# Designing a minibinder for an Hsp70 family protein

The target is an Hsp70 family protein from the Terrabacteria group.

Target sequence, possibly a single domain: LEEKEIQRRERQYDSEVKKKADADRYAVEQSAAAEKAKRLAEADAKKKEEIEVRNEADQLVFTTEKTLKDLEGKIDEEQVKKANDAKDALKAAIEKGEFEDIKAKKDELQTIVQELTTKLYEEAAKQAQAQQEGAEGAQKADDNVVDAEYEEVNDDQEKK

Starting binder: GREREARKRERLRALKALRPRAAPLLRIVERRARRNGNPDDAEIIELLAIILPLLQQLERIDAKDAA

Every structure and every effect on binding described here is a computer prediction, and none has been measured.

1. Problem: In the starting binder, our first working design, R7 forms a salt bridge with target D107, and L25 rests against target Y121 and A125. What does R7A+L25M do? Solution: The mutant is a far poorer predicted binder. M25 keeps both neighbours, but A7 makes no lasting contact, so the missing charge pair is the likelier cause.

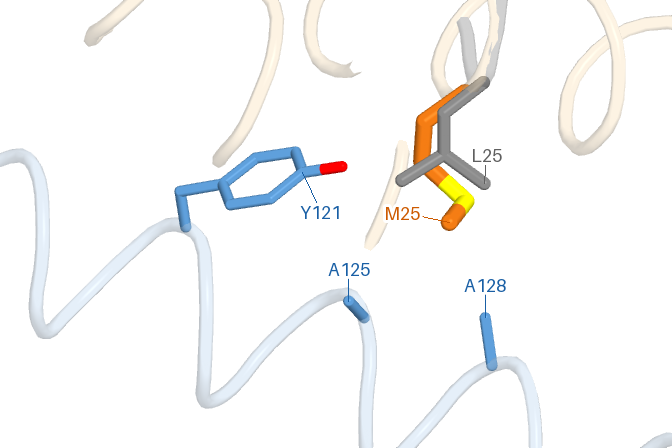
L25M, with the old side chain in gray, the new one in orange, and target Y121, A125 and A128 in blue. The close-ups each come from a single predicted structure, whose polar contacts are dashed; only those that persist from model to model count as bonds in the text.

2. Problem: Binder E43 has no regular partner, L58 nestles among target Q110, V113 and Q114, and K64 pairs with target E56. How does E43Q+L58E+K64Y fare? Solution: The modelled interface deteriorates sharply. Q43 stays free, E58 and Y64 only graze the target, and the salt bridges to target D107 disappear. Putting a charge beside a hydrophobic valine and removing an ion pair could both contribute.

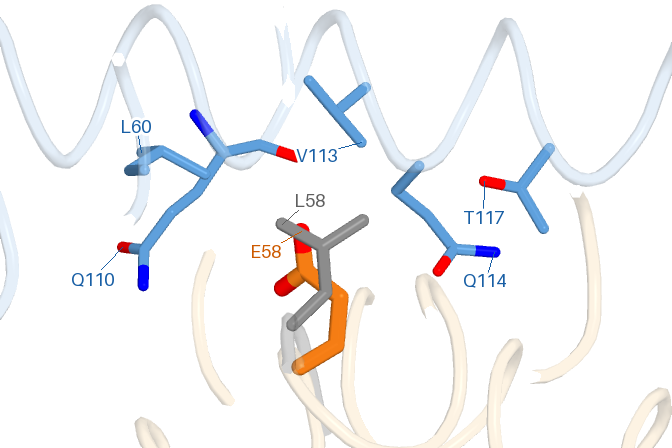
L58E beside target Q110, V113 and Q114.

3. Problem: Binder D41 just brushes target Q131, while I61 leans on target E56. What follows from D41F+I61A? Solution: A large predicted loss. The binder can no longer be placed reliably, so there are no trustworthy contacts to explain the result.

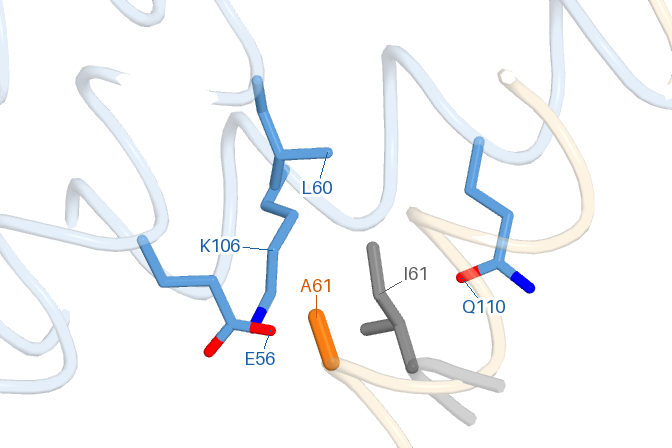
I61A near target E56, L60, K106 and Q110.

4. Problem: Binder R11 forms a salt bridge with target D107, hydrogen-bonds to its backbone and to T111, and touches Q110. Binder L47 skims target L71, L120 and A124. What about R11K+L47E? Solution: It is far inferior by the score, and its placement is uncertain. Lysine may be unable to reproduce arginine's hydrogen bonds, and glutamate may suit those hydrophobic neighbours poorly.

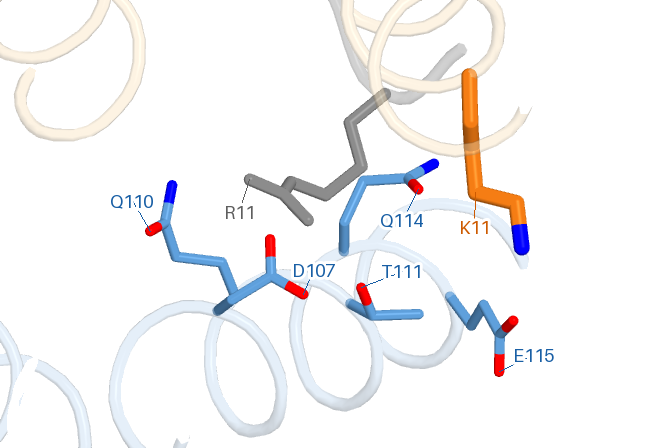
R11K, laid onto the working design's pose, with target D107, Q110 and T111.

5. Problem: Binder R4 touches target D107 near the similarly charged K103, D40 meets target Q131, and I44 lies against target Q127 and A128. Does R4L+D40E+I44L change anything? Solution: Predicted binding is about the same, and the working design stays. L4 still touches target D107, E40 loosens its contact, and L44 adds target A124. Binder position 4 apparently can do without a positive charge.

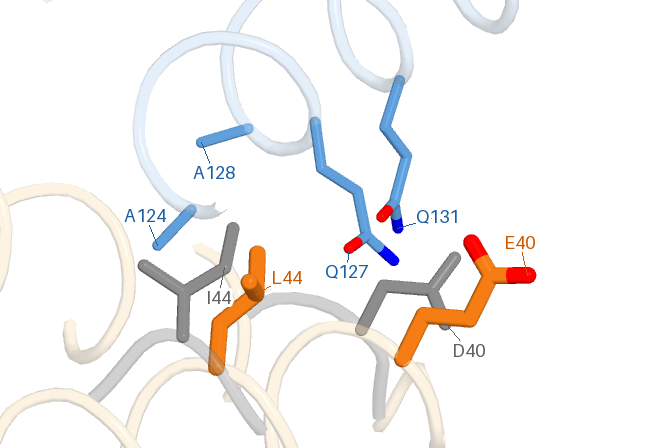
I44L and D40E alongside target A124, Q127, A128 and Q131.

6. Problem: Binder R11 holds its network around target D107, while Q57 touches target L60 and hydrogen-bonds to T63 and the Q59 backbone. Where does R11Q+Q57M lead? Solution: To a predicted loss. Q11 touches only target Q114, and binder R7 loses its salt bridge. M57 keeps the same neighbours without the hydrogen bonds. The dismantled arginine network is a plausible cause, though this mutant does not isolate it.

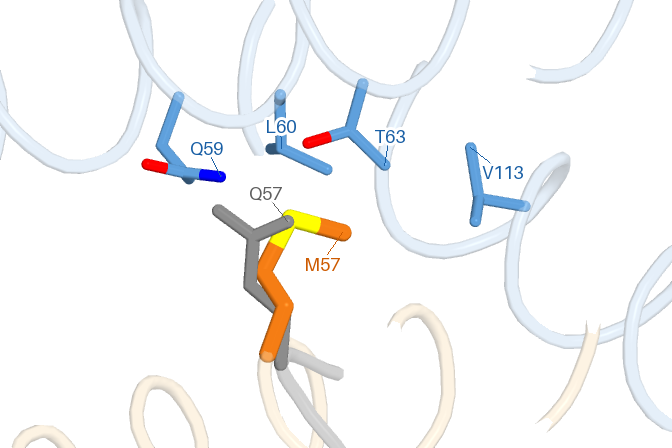
Q57M with target Q59, L60 and T63, the old binder laid onto the new pose.

7. Problem: Binder R4 sits by target K103 and D107, and R21 hardly reaches target Y121. What is the effect of R4Q+R21Y? Solution: The modelled interface deteriorates greatly. Q4 lets go, Y21 remains marginal, and the binder shifts, losing both salt bridges to target D107. The modest original contacts do not explain so large a change.

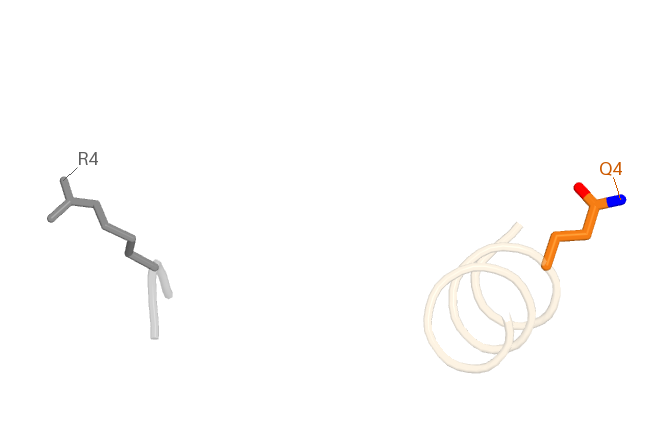
R4Q, the old binder laid onto the new pose, with no target residue near enough to draw.

8. Problem: Binder E46 pairs with target K74, and D62 hydrogen-bonds to target Q110. How does E46R+D62W compare? Solution: It is a poorer predicted binder. R46 finds the backbone of target D70 but brings a positive charge close to K74. W62 lies against target Q110 and hydrogen-bonds to Q114, while binder R7 loses its salt bridge. Repulsion and lost ion pairs probably outweigh the additions.

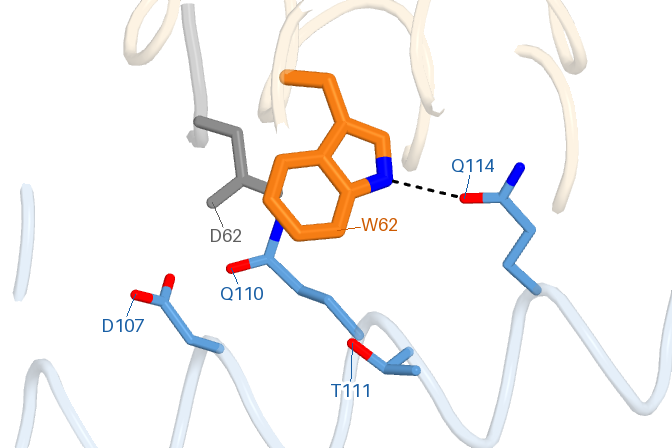
D62W facing target D107, Q110, T111 and Q114.

9. Problem: Binder D41 is at the fringe of target Q131, and L58 covers target Q110, V113 and Q114. What happens with D41Q+L58F? Solution: The predicted loss is large, and the binder docks differently. Q41 now lies by target E56, Q59, L60 and Q110, and F58 by target A124 and Q127. The ring may not fit leucine's old site, although either substitution could be responsible.

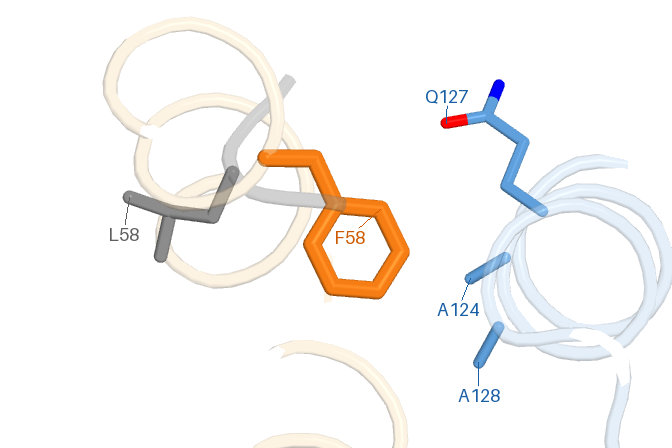
L58F with target A124, Q127 and A128, the old binder laid onto the new pose.

10. Problem: Binder R11 grips target D107 and T111, L25 meets target Y121 and A125, and D41 grazes target Q131. What comes of R11S+L25I+D41Y? Solution: A much poorer predicted binder. In a shifted pose, S11 has no lasting partner, I25 retains only target A125, and Y41 engages target Q127. Serine is probably too short to replace arginine, though the other substitutions may add to the damage.

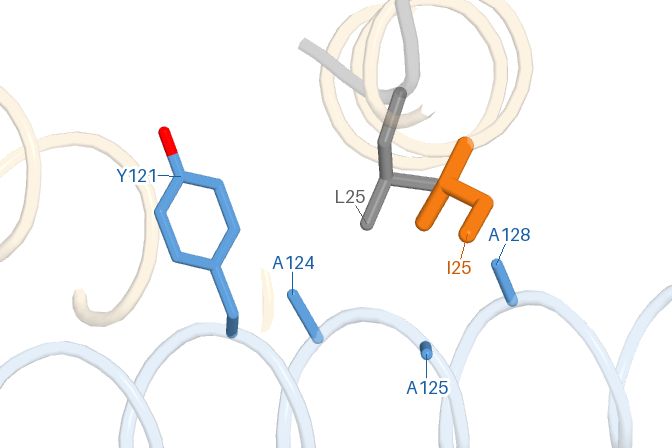
L25I next to target Y121, A124, A125 and A128.

11. Problem: Binder R4 borders target K103 and D107, Q57 hydrogen-bonds to target Q59 and T63, and K64 pairs with target E56. What does R4E+Q57M+K64R bring? Solution: It is roughly level by the score and is not kept. E4 makes only faint contact, M57 lies along target Q59 and T63, and R64 bridges target E52 and E56, albeit near K106. Contacts lost elsewhere, including binder L48 with target Y121, may offset the extra ion pair.

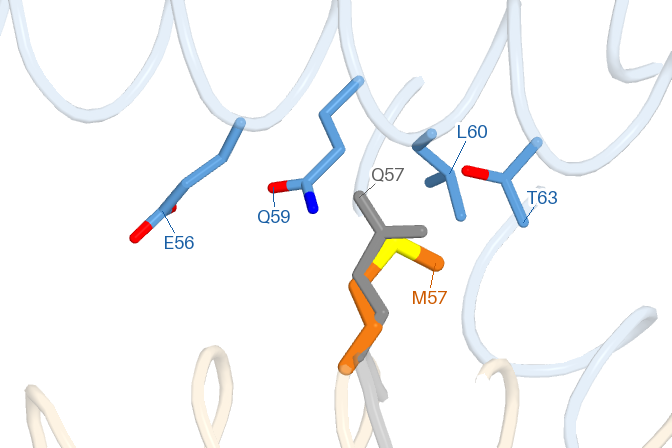
Q57M among target E56, Q59, L60 and T63.

12. Problem: Binder L58 contacts target Q110, V113 and Q114, and I61 contacts target E56. How does the design respond to L58M+I61Q? Solution: The modelled interface deteriorates. M58 keeps the same neighbours, and Q61 adds hydrogen bonds to target Q110 and the E56 backbone. However, binder L48 leaves target Y121 and L54 leaves target T117, so looser packing may cost more than those bonds supply.

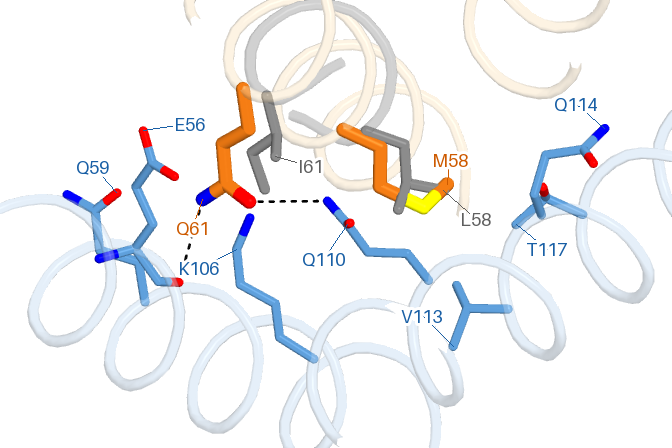
L58M and I61Q with target E56, Q110, V113 and Q114.

13. Problem: Binder R4 lies by target K103 and D107, and D41 lightly touches target Q131. What results from R4E+D41W? Solution: A heavy predicted loss, with no dependable pose to inspect. Since R4E is tolerated in mutant 11, suspicion falls on D41W. Every replacement of binder D41 has accompanied a large loss, which its slight contact does not explain.

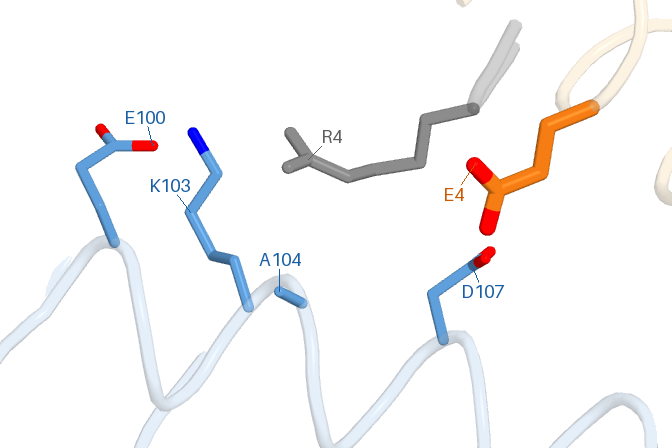
R4E, laid onto the working design's pose, near target E100, K103, A104 and D107.

14. Problem: Binder L18 sits against target T118 and Y121, and binder R21 grazes the same tyrosine. How does L18R+R21L perform? Solution: It is inferior by the score. R18 forms a salt bridge with target E122, L21 has no steady partner, and the binder shifts, separating its R7 from target D107. The tyrosine ring probably suits a compact hydrophobic partner at binder position 18.

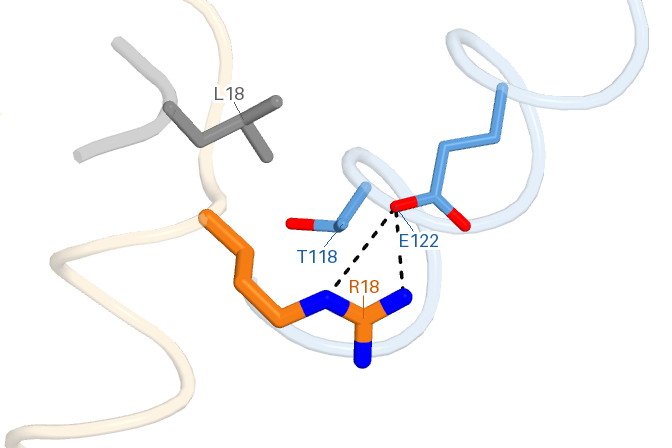
L18R with target T118 and E122, the old binder laid onto the new pose.

15. Problem: Binder R21 skims target Y121, Q57 hydrogen-bonds to target Q59 and T63, and K64 pairs with target E56. What does R21K+Q57M+K64R do? Solution: It is a better predicted binder and becomes the working design. K21 settles against target Y121, M57 covers target Q59, L60 and T63, and R64 bridges target E52 and E56. Lysine's carbon chain may suit the ring, and arginine's broad tip the paired acids. Mutant 11 shares two of these substitutions but also carries R4E, so none earns sole credit.

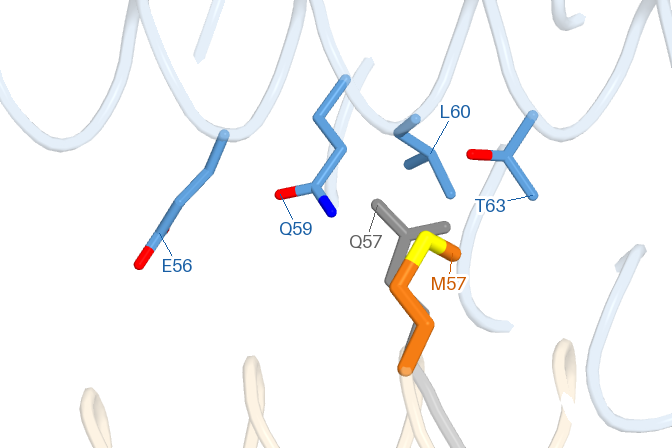
Q57M against target E56, Q59, L60 and T63.

16. Problem: In the new working design, R4 touches target K103 and D107, and I61 touches target E56. What about R4E+I61F? Solution: The modelled interface is about as good as before, and neither substitution is kept. E4 stays by target D107, and F61 spreads over target E56, Q59, L60 and Q110. Binder D65 loses a salt bridge with target K106 and L54 leaves target V113, perhaps cancelling the wider coverage.

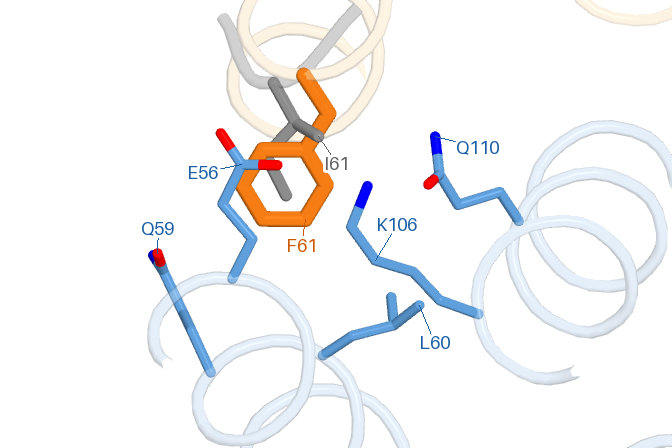
I61F amid target E56, Q59, L60, K106 and Q110.

17. Problem: Binder R4 meets target K103 and D107, L15 rests on target Q114, and D65 pairs with target K106 while close to the acidic E56. Where does R4E+L15D+D65A lead? Solution: To a large predicted loss. All three positions disengage, the pose shifts, and the salt bridges to target D107 break. With R4E tolerated elsewhere, the lost leucine packing or aspartate ion pair is the likelier cause.

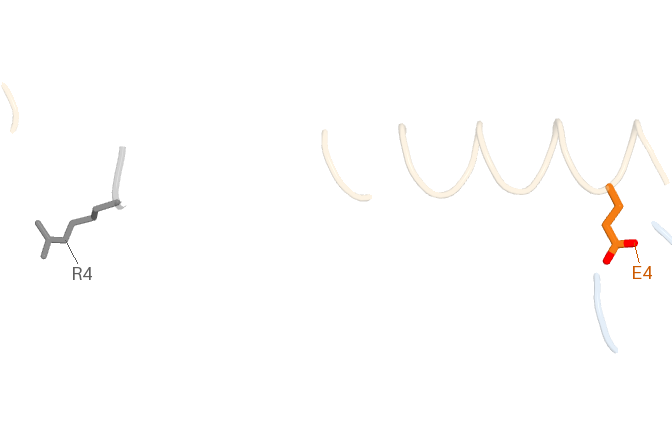
R4E, the old binder laid onto the new pose, with no target residue within drawing range.

18. Problem: Binder L15 touches target Q114, K21 touches target Y121, and R32 hydrogen-bonds to the backbone of target A128. How does L15I+K21R+R32H fare? Solution: There is no clear predicted gain or loss, so the working design stands. I15 and R21 keep their partners, and H32 meets target Q132. Similar side chains seem to serve at binder positions 15 and 21, which cautions against crediting K21 alone for mutant 15.

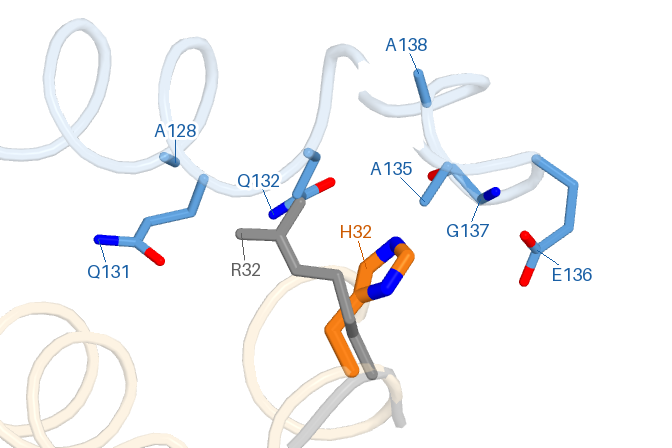
R32H near target A128, Q131 and Q132.

19. Problem: Binder I51 lies against target L120 and Y121, and I61 against target E56. What is the effect of I51V+I61Q? Solution: The modelled interface improves, and both substitutions join the working design. V51 keeps both neighbours, while Q61 hydrogen-bonds to target Q59, Q110 and the E56 backbone. An amide plausibly suits this polar patch. Yet I61Q accompanies a loss in mutant 12, so any benefit may depend on the surrounding binder residues.

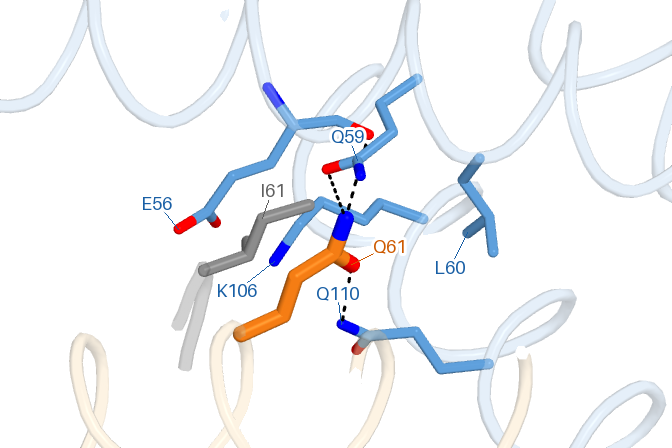
I61Q surrounded by target E56, Q59, L60, K106 and Q110.

The best design overall is mutant 19, which carries R21K+I51V+Q57M+I61Q+K64R. It is a far better predicted binder than the start, and its interface is modelled with confidence.

Final binder: GREREARKRERLRALKALRPKAAPLLRIVERRARRNGNPDDAEIIELLAIVLPLLQMLERQDARDAA

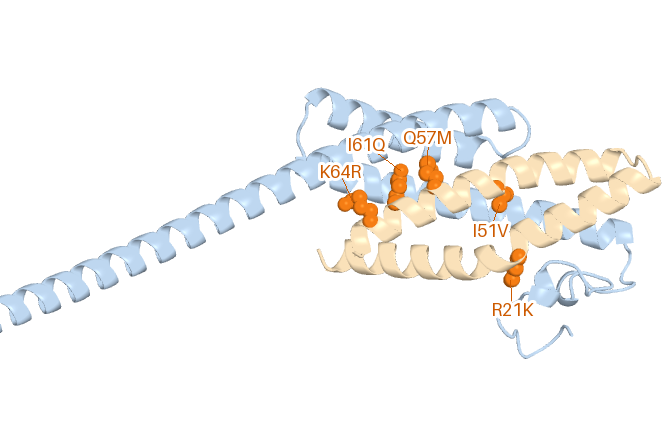
The final complex, with the target in pale blue, the binder in pale orange and side chains that differ from the start as orange spheres.

What does this target want? On the binder's first helix, the predictions favor arginines at 7 and 11 to pair with target D107, with R11 also hydrogen-bonding to target Q110 and T111. They favor hydrophobic side chains at 15, 18 and 25 along target Q114, Y121 and A125, and lysine or arginine at 21. Binder position 4 appears more forgiving.

On the binder's second helix, they favor aliphatic residues at 44, 47, 48, 50, 51 and 54, methionine at 57 and leucine at 58. Around this hydrophobic strip, binder Q61 supplies hydrogen bonds, while E46, R64 and D65 complement target K74, E56 and K106, respectively.

The predictions argue against shortening binder R7 or R11, putting charges at 15, 18, 47 or 58, reversing the charge at 46, or replacing D41, although each warning comes from substitutions made in combination. New contacts alone do not ensure a predicted gain: the favored designs add them while preserving the pose and the salt bridges to target D107.